A phenylalanine on one helix, close to a second helix rich in acidic and amide side chains, marks the site explored here on a bacterial DUF1801 domain-containing protein. The binder was a nanobody of 119 residues. All structures were computed, and every change in binding reflects a prediction for the modelled interface, not a measurement.

Target sequence: MSDIKEKFSSVDDYIRSFPEDVQEILEQLRQIIKATVPEAEEVISYNMPTYKLNGQLVYFAGWKKHIALYAAGSAAKLYADELVPYLQDKGTLQFPLNQPMPFDLIRRIVLYRAQENLDTQSSKTV

Starting nanobody: QVQLVESGGGLVQAGGTLKLSCAASGSLPNVIIMAWYRQAPGKQRELVASITDVGTPFYADSVKGRFTISKDNAENTLYLRMNSLKPEDTAVYYCKALEIVNGRRVSYWGQGTQVTVSS

Residues are numbered sequentially along each chain, without an antibody numbering scheme. In the starting model, the nanobody's CDR1, CDR2 and framework lay along the target helix running from Glu20 to Ile32. Both loops also reached the target's Phe103, while CDR3 met its Asp21 and the loop from Leu97 to Pro100.

The variant combining D53N and T56V in CDR2 with L98I in CDR3 was predicted to bind less tightly than the starting design. Asp53 had only grazed the target's Phe103, Thr56 had made a backbone hydrogen bond to its Gln28, and Leu98 had rested on its Asp21 and Ile25. Although the substitutions were conservative, the variant had no reliable placement on the target, and none could be blamed individually.

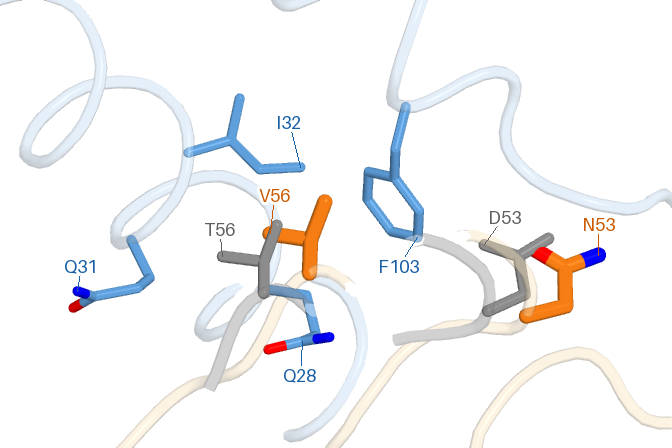
T56V and D53N near target Gln28, Gln31, Ile32 and Phe103, with old side chains gray, new ones orange and target residues blue. These views use one predicted model apiece and draw its polar contacts as dashes; the description keeps to bonds found in a majority of the models.

Relative to the starting design, F58K in CDR2 weakened the predicted association. Phe58 had lain against the target's Glu27 and Gln31. Lysine might have paired with the glutamate, but no convincing complex emerged, suggesting that the ring's broad surface mattered more than an opposite charge.

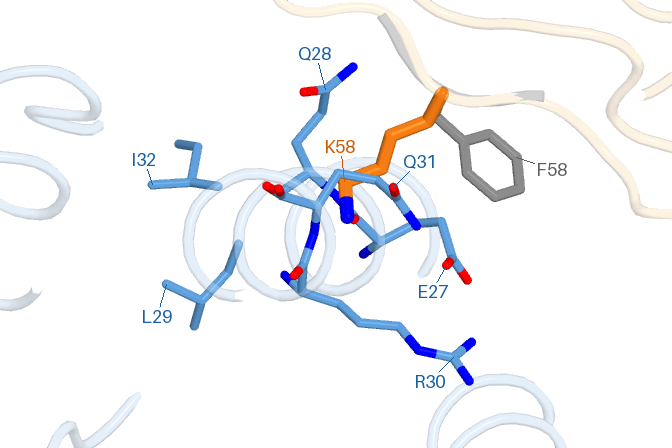
F58K laid onto the earlier pose, beside target Glu27, Gln28 and Gln31.

Pairing I33R in CDR1 with I100Q in CDR3 was unfavorable for predicted binding. Ile33 had nestled among the target's Glu24, Ile25, Gln28 and Phe103, and Ile100 had covered its Asn98, Gln99 and Pro100. The variant's position was uncertain, plausibly because two nonpolar contacts had been made polar at once.

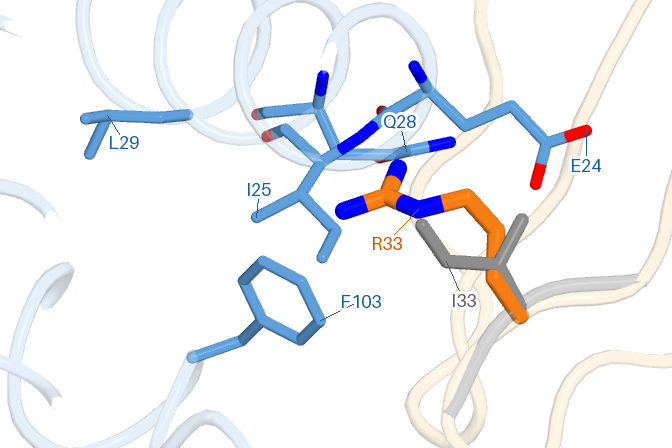
I33R laid onto the earlier pose, among target Glu24, Ile25, Gln28 and Phe103.

The R105Y variant, altered in CDR3, was expected to form a looser complex than the starting design. Arg105 had formed a salt bridge with the target's Asp21 and leaned on its Leu97. Tyrosine offers bulk but no positive charge, which may explain why the model found no dependable binding arrangement.

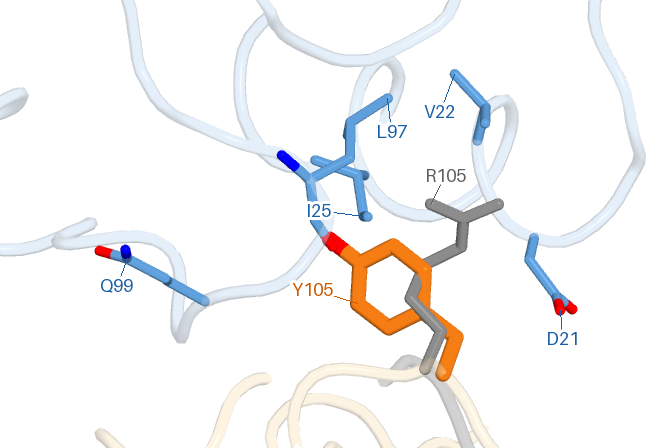
R105Y with target Asp21, Val22, Ile25 and Leu97.

T52R in CDR2 weakened the modelled association. The small Thr52 had fitted against the target's Gln28 and Phe103. With arginine the complex was poorly defined, perhaps because so long a side chain could not be accommodated there.

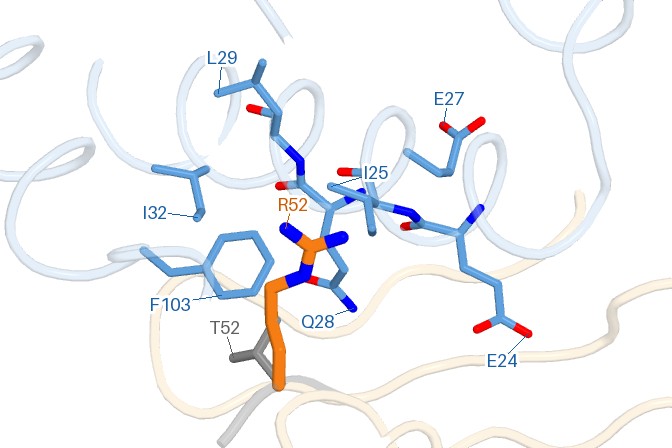
T52R laid onto the earlier pose, near target Ile25, Gln28 and Phe103.

The combined effect of S50Y, T52I and L98T on predicted binding was unfavorable. Ser50 in CDR2 had hydrogen-bonded to the target's Gln28, with Thr52 packed alongside, while Leu98 had covered the target's Asp21 and Ile25. No trustworthy placement resulted. Crowding around the glutamine and reduced packing at position 98 were both possible causes.

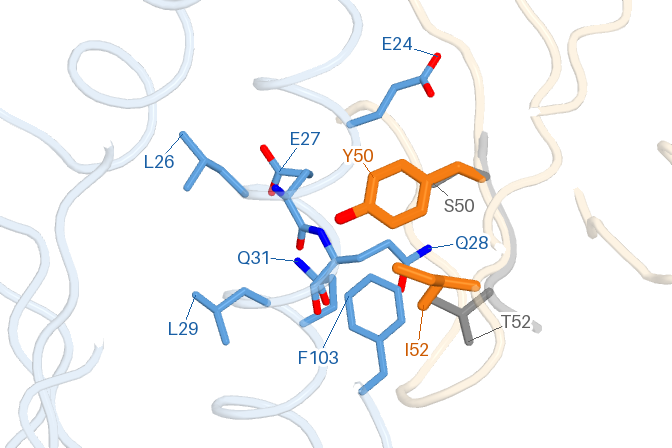
S50Y and T52I laid onto the earlier pose, around target Glu27, Gln28 and Phe103.

The S107N variant, altered in CDR3, was predicted to bind more tightly than the starting design. Ser107 had made no lasting contact, whereas asparagine touched the target's Asp21 and hydrogen-bonded to it. The longer side chain apparently brought a donor within reach of the carboxylate. This became the best design so far.

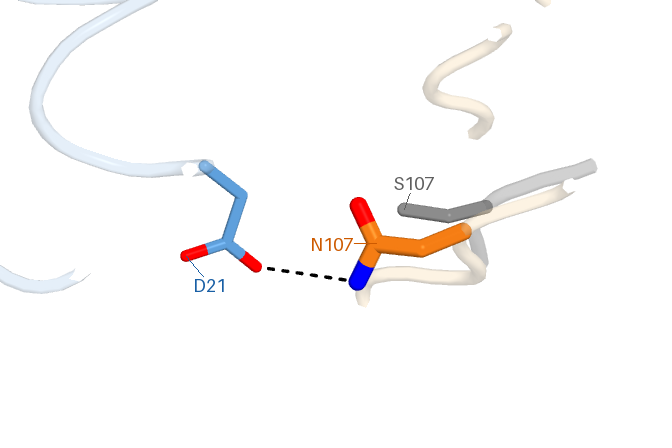
S107N beside target Asp21.

Relative to that design, R105M greatly weakened the predicted association. Methionine is long and flexible like arginine, but it cannot reproduce the salt bridge to the target's Asp21, and the nanobody could not be placed with confidence. Together with the tyrosine result, this pointed to a need for the charge.

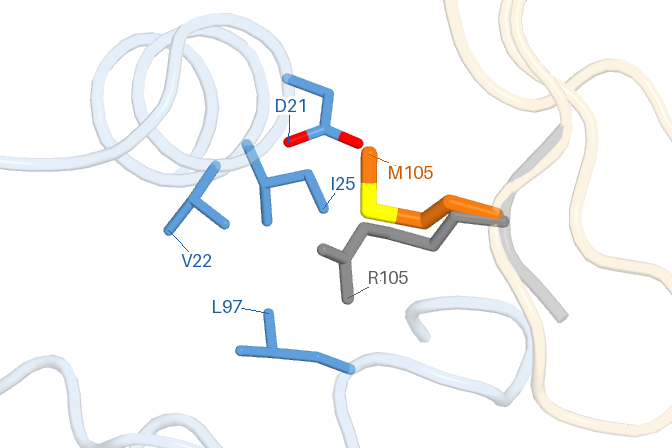
R105M laid onto the earlier pose, near target Asp21 and Leu97.

I33F was strongly unfavorable for predicted binding. It kept the position nonpolar, yet the fit against the target's Glu24, Ile25, Gln28 and Phe103 gave way to an uncertain complex. Since the earlier arginine was also larger than isoleucine, space here was probably limited.

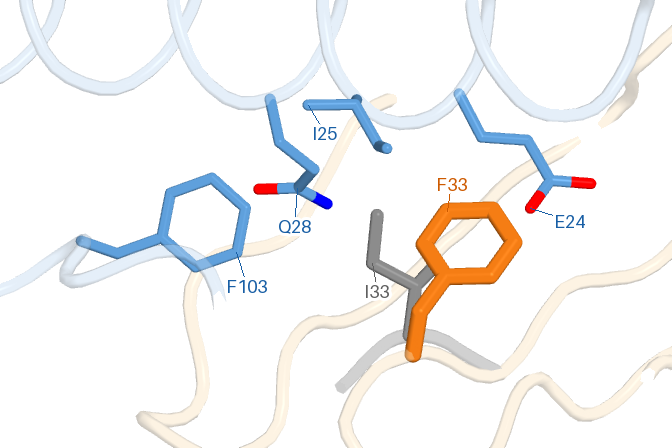
I33F laid onto the earlier pose, among target Glu24, Ile25, Gln28 and Phe103.

With I32L in CDR1, the complex was computed to be tighter than with the best design so far. The nanobody's Ile32 had rested on the target's Ile25, and leucine kept that contact while reaching Met101 and Phe103 as well. Branching farther from the backbone seemed to suit this hydrophobic patch, although the neighboring Ile33 lost touch with the target's Gln28. Leu32 was carried forward.

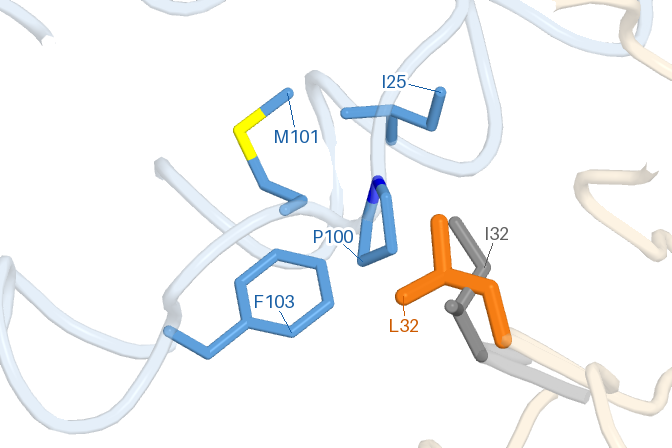
I32L with target Ile25, Pro100, Met101 and Phe103.

F58E, together with R104Y in CDR3, sharply weakened the modelled association and left no credible placement. Phe58 had packed against the target's Glu27, whereas the nanobody's Arg104 had only brushed the target's Asn98. Replacing the ring with an acid beside another acid was a likely cause, though a contribution from R104Y could not be excluded.

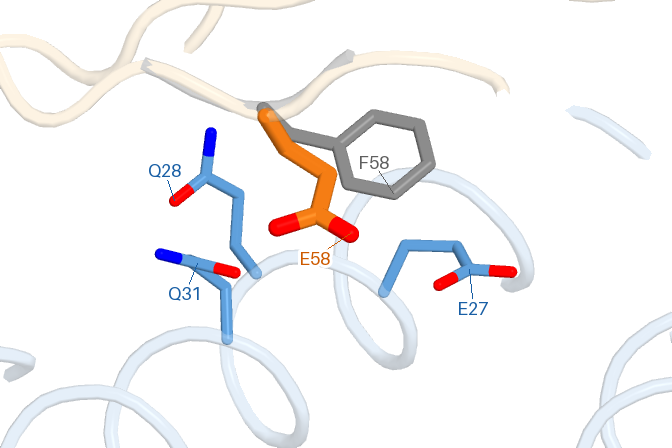
F58E laid onto the earlier pose, facing target Glu27, Gln28 and Gln31.

P57T in CDR2 was favorable for predicted binding and was kept. Threonine, like the proline before it, merely skimmed the target's Gln28 and Gln31. The difference appeared in the nanobody's Ser50 and Thr56, each of which gained a hydrogen bond to Gln28. Removing the proline's constraint may have let the backbone settle more closely around that glutamine.

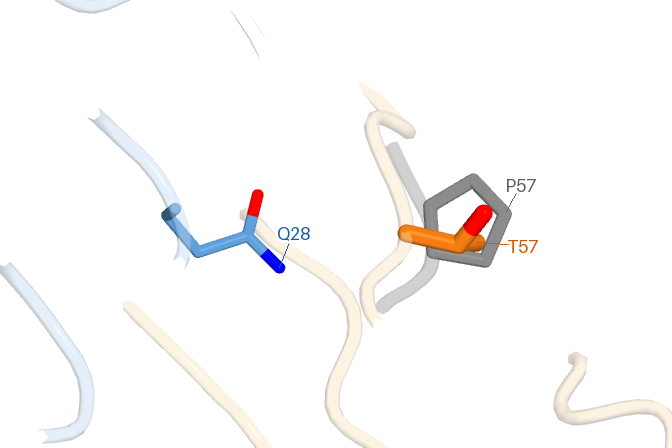
P57T near target Gln28.

The variant carrying S50N and N107R was predicted to bind far less tightly than the best design so far. Ser50 had hydrogen-bonded to the target's Gln28, and Asn107 to its Asp21. Both replacements can donate hydrogen bonds, but both are larger, and the complex became ill-defined. Either could have upset a closely fitted polar contact.

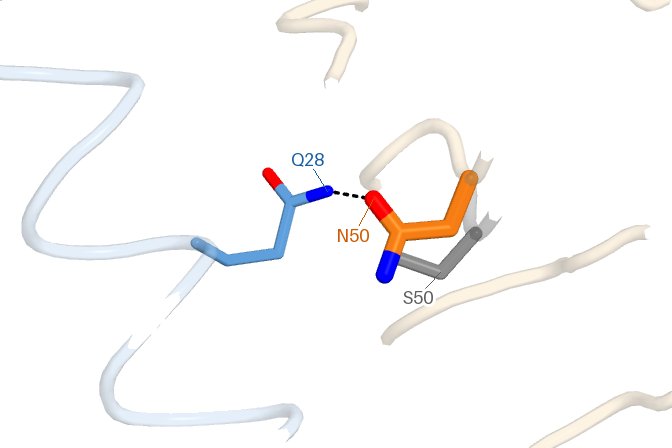
S50N beside target Gln28.

V54I in CDR2 weakened the predicted association. Valine had scarcely reached the target's Phe103, while isoleucine pressed against both Phe103 and Asp104. However, the nanobody's Thr56 lost its backbone hydrogen bond to the target's Gln28, so the added packing may have come at the expense of the loop's fit elsewhere.

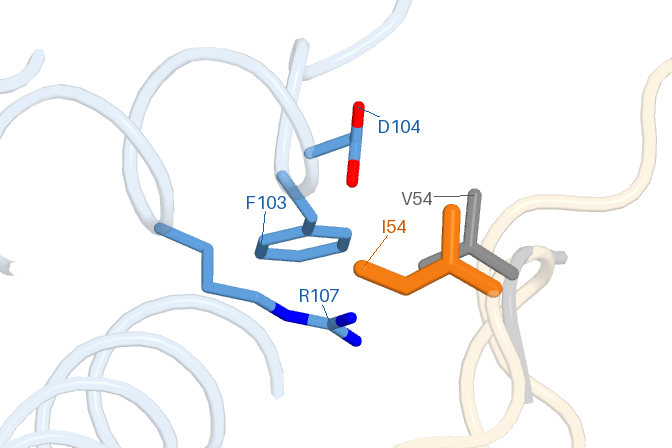
V54I with target Phe103, Asp104 and Arg107.

N30S in CDR1 together with T52N had a favorable effect on predicted binding. Position 30 made no persistent contact before or after. Asn52 preserved threonine's packing on the target's Gln28 and Phe103 and added a hydrogen bond to Gln28. The nanobody's Ile33 regained contact with that glutamine and Thr56 met the target's Gln31, although the two hydrogen bonds gained with P57T disappeared. The new amide was the more visible explanation, but it was not tested alone, and both substitutions were retained.

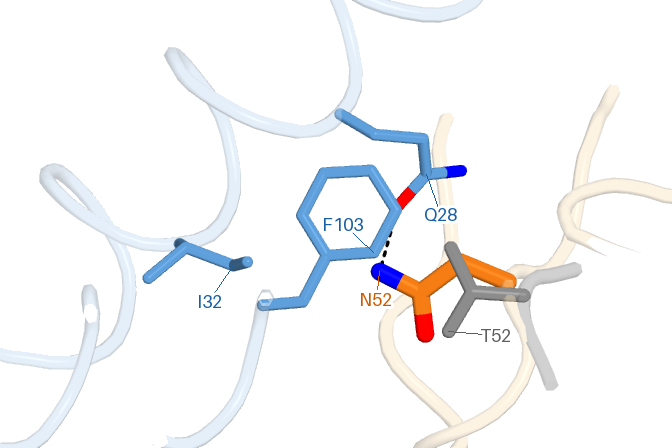
T52N with target Gln28, Ile32 and Phe103.

The variant combining D53N, V54I and the CDR3 substitution G103L was predicted to bind more tightly than the best design so far, and replaced it. Asn53 remained at the fringe of the target's Phe103, while Ile54 again packed on Phe103 and Asp104. The nanobody's Leu103 lay against the target's Asn98, replacing glycine's backbone hydrogen bond to that residue. V54I had been unfavorable alone, but this time Thr56 kept its backbone bond to the target's Gln28. The accompanying substitutions or the newly acquired Asn52 may have made the difference.

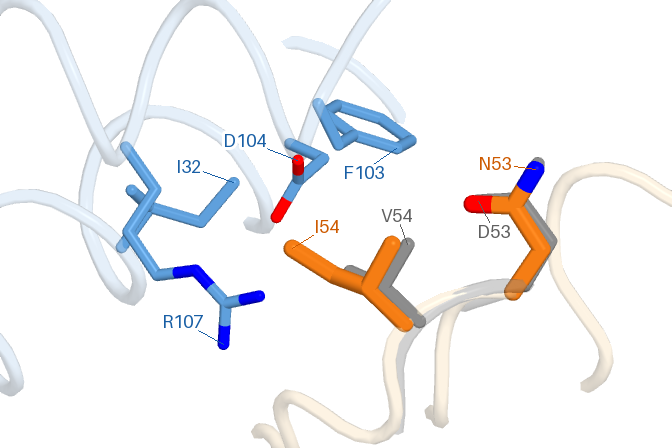
V54I and D53N near target Ile32, Phe103, Asp104 and Arg107.

Relative to the best design so far, T56I left the predicted association essentially unchanged. Both side chains packed on the target's Gln31 and Ile32, and the hydrogen bond to its Gln28 persisted, as it came from the backbone. The hydroxyl therefore seemed dispensable in this setting, but isoleucine offered no clear gain and Thr56 stayed.

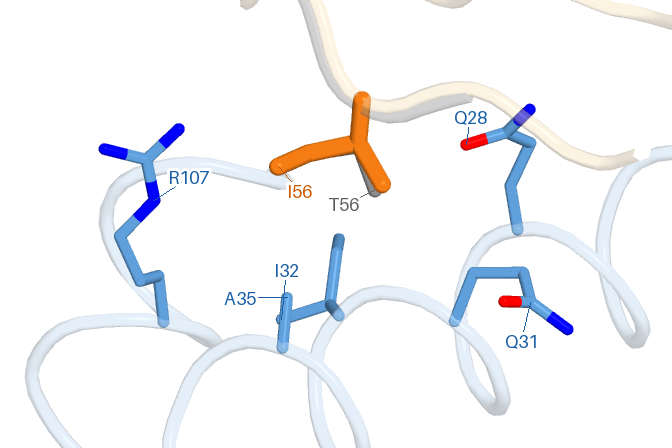
T56I with target Gln28, Gln31 and Ile32.

The best design overall carried N30S, I32L, T52N, D53N, V54I, P57T, G103L and S107N. It had a confidently modelled interface and was predicted to bind far better than the starting nanobody.

Final nanobody: QVQLVESGGGLVQAGGTLKLSCAASGSLPSVLIMAWYRQAPGKQRELVASINNIGTTFYADSVKGRFTISKDNAENTLYLRMNSLKPEDTAVYYCKALEIVNLRRVNYWGQGTQVTVSS

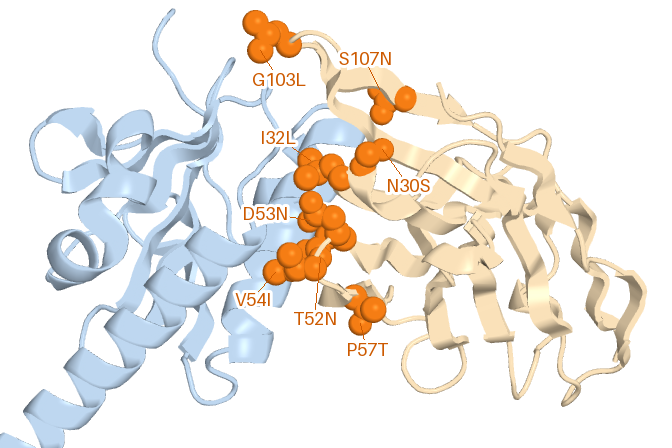
The final complex, with the target pale blue, the nanobody pale orange and side chains that differ from the start as orange spheres.

The predictions favored a binder that met the target's acidic residues with positive charges and hydrogen-bond donors. The nanobody's Arg105 and Asn107 engaged Asp21, while its Lys96 and Tyr37 engaged Glu24 and its Arg45 paired with Glu20, though those last three were never varied. Around the target's Gln28, the favored arrangement was compact and polar: serine at nanobody position 50, asparagine at 52 and a backbone hydrogen bond from 56.

The target's patch of Ile25, Met101 and Phe103 was best matched by medium-sized aliphatic side chains, with leucine at nanobody position 32 and isoleucine at 33. Isoleucine at 54 was favored only in combination. The nanobody's Phe58 covered the target's Glu27 and Gln31, its Leu98 covered Asp21 and Ile25, and its Ile100 and Leu103 lay on the target's loop around Asn98. The predictions argued against bulky residues at nanobody positions 33, 50 and 52, a charge in place of the ring at 58, loss of the positive charge at 105, and extra packing that cost a hydrogen bond to the target's Gln28.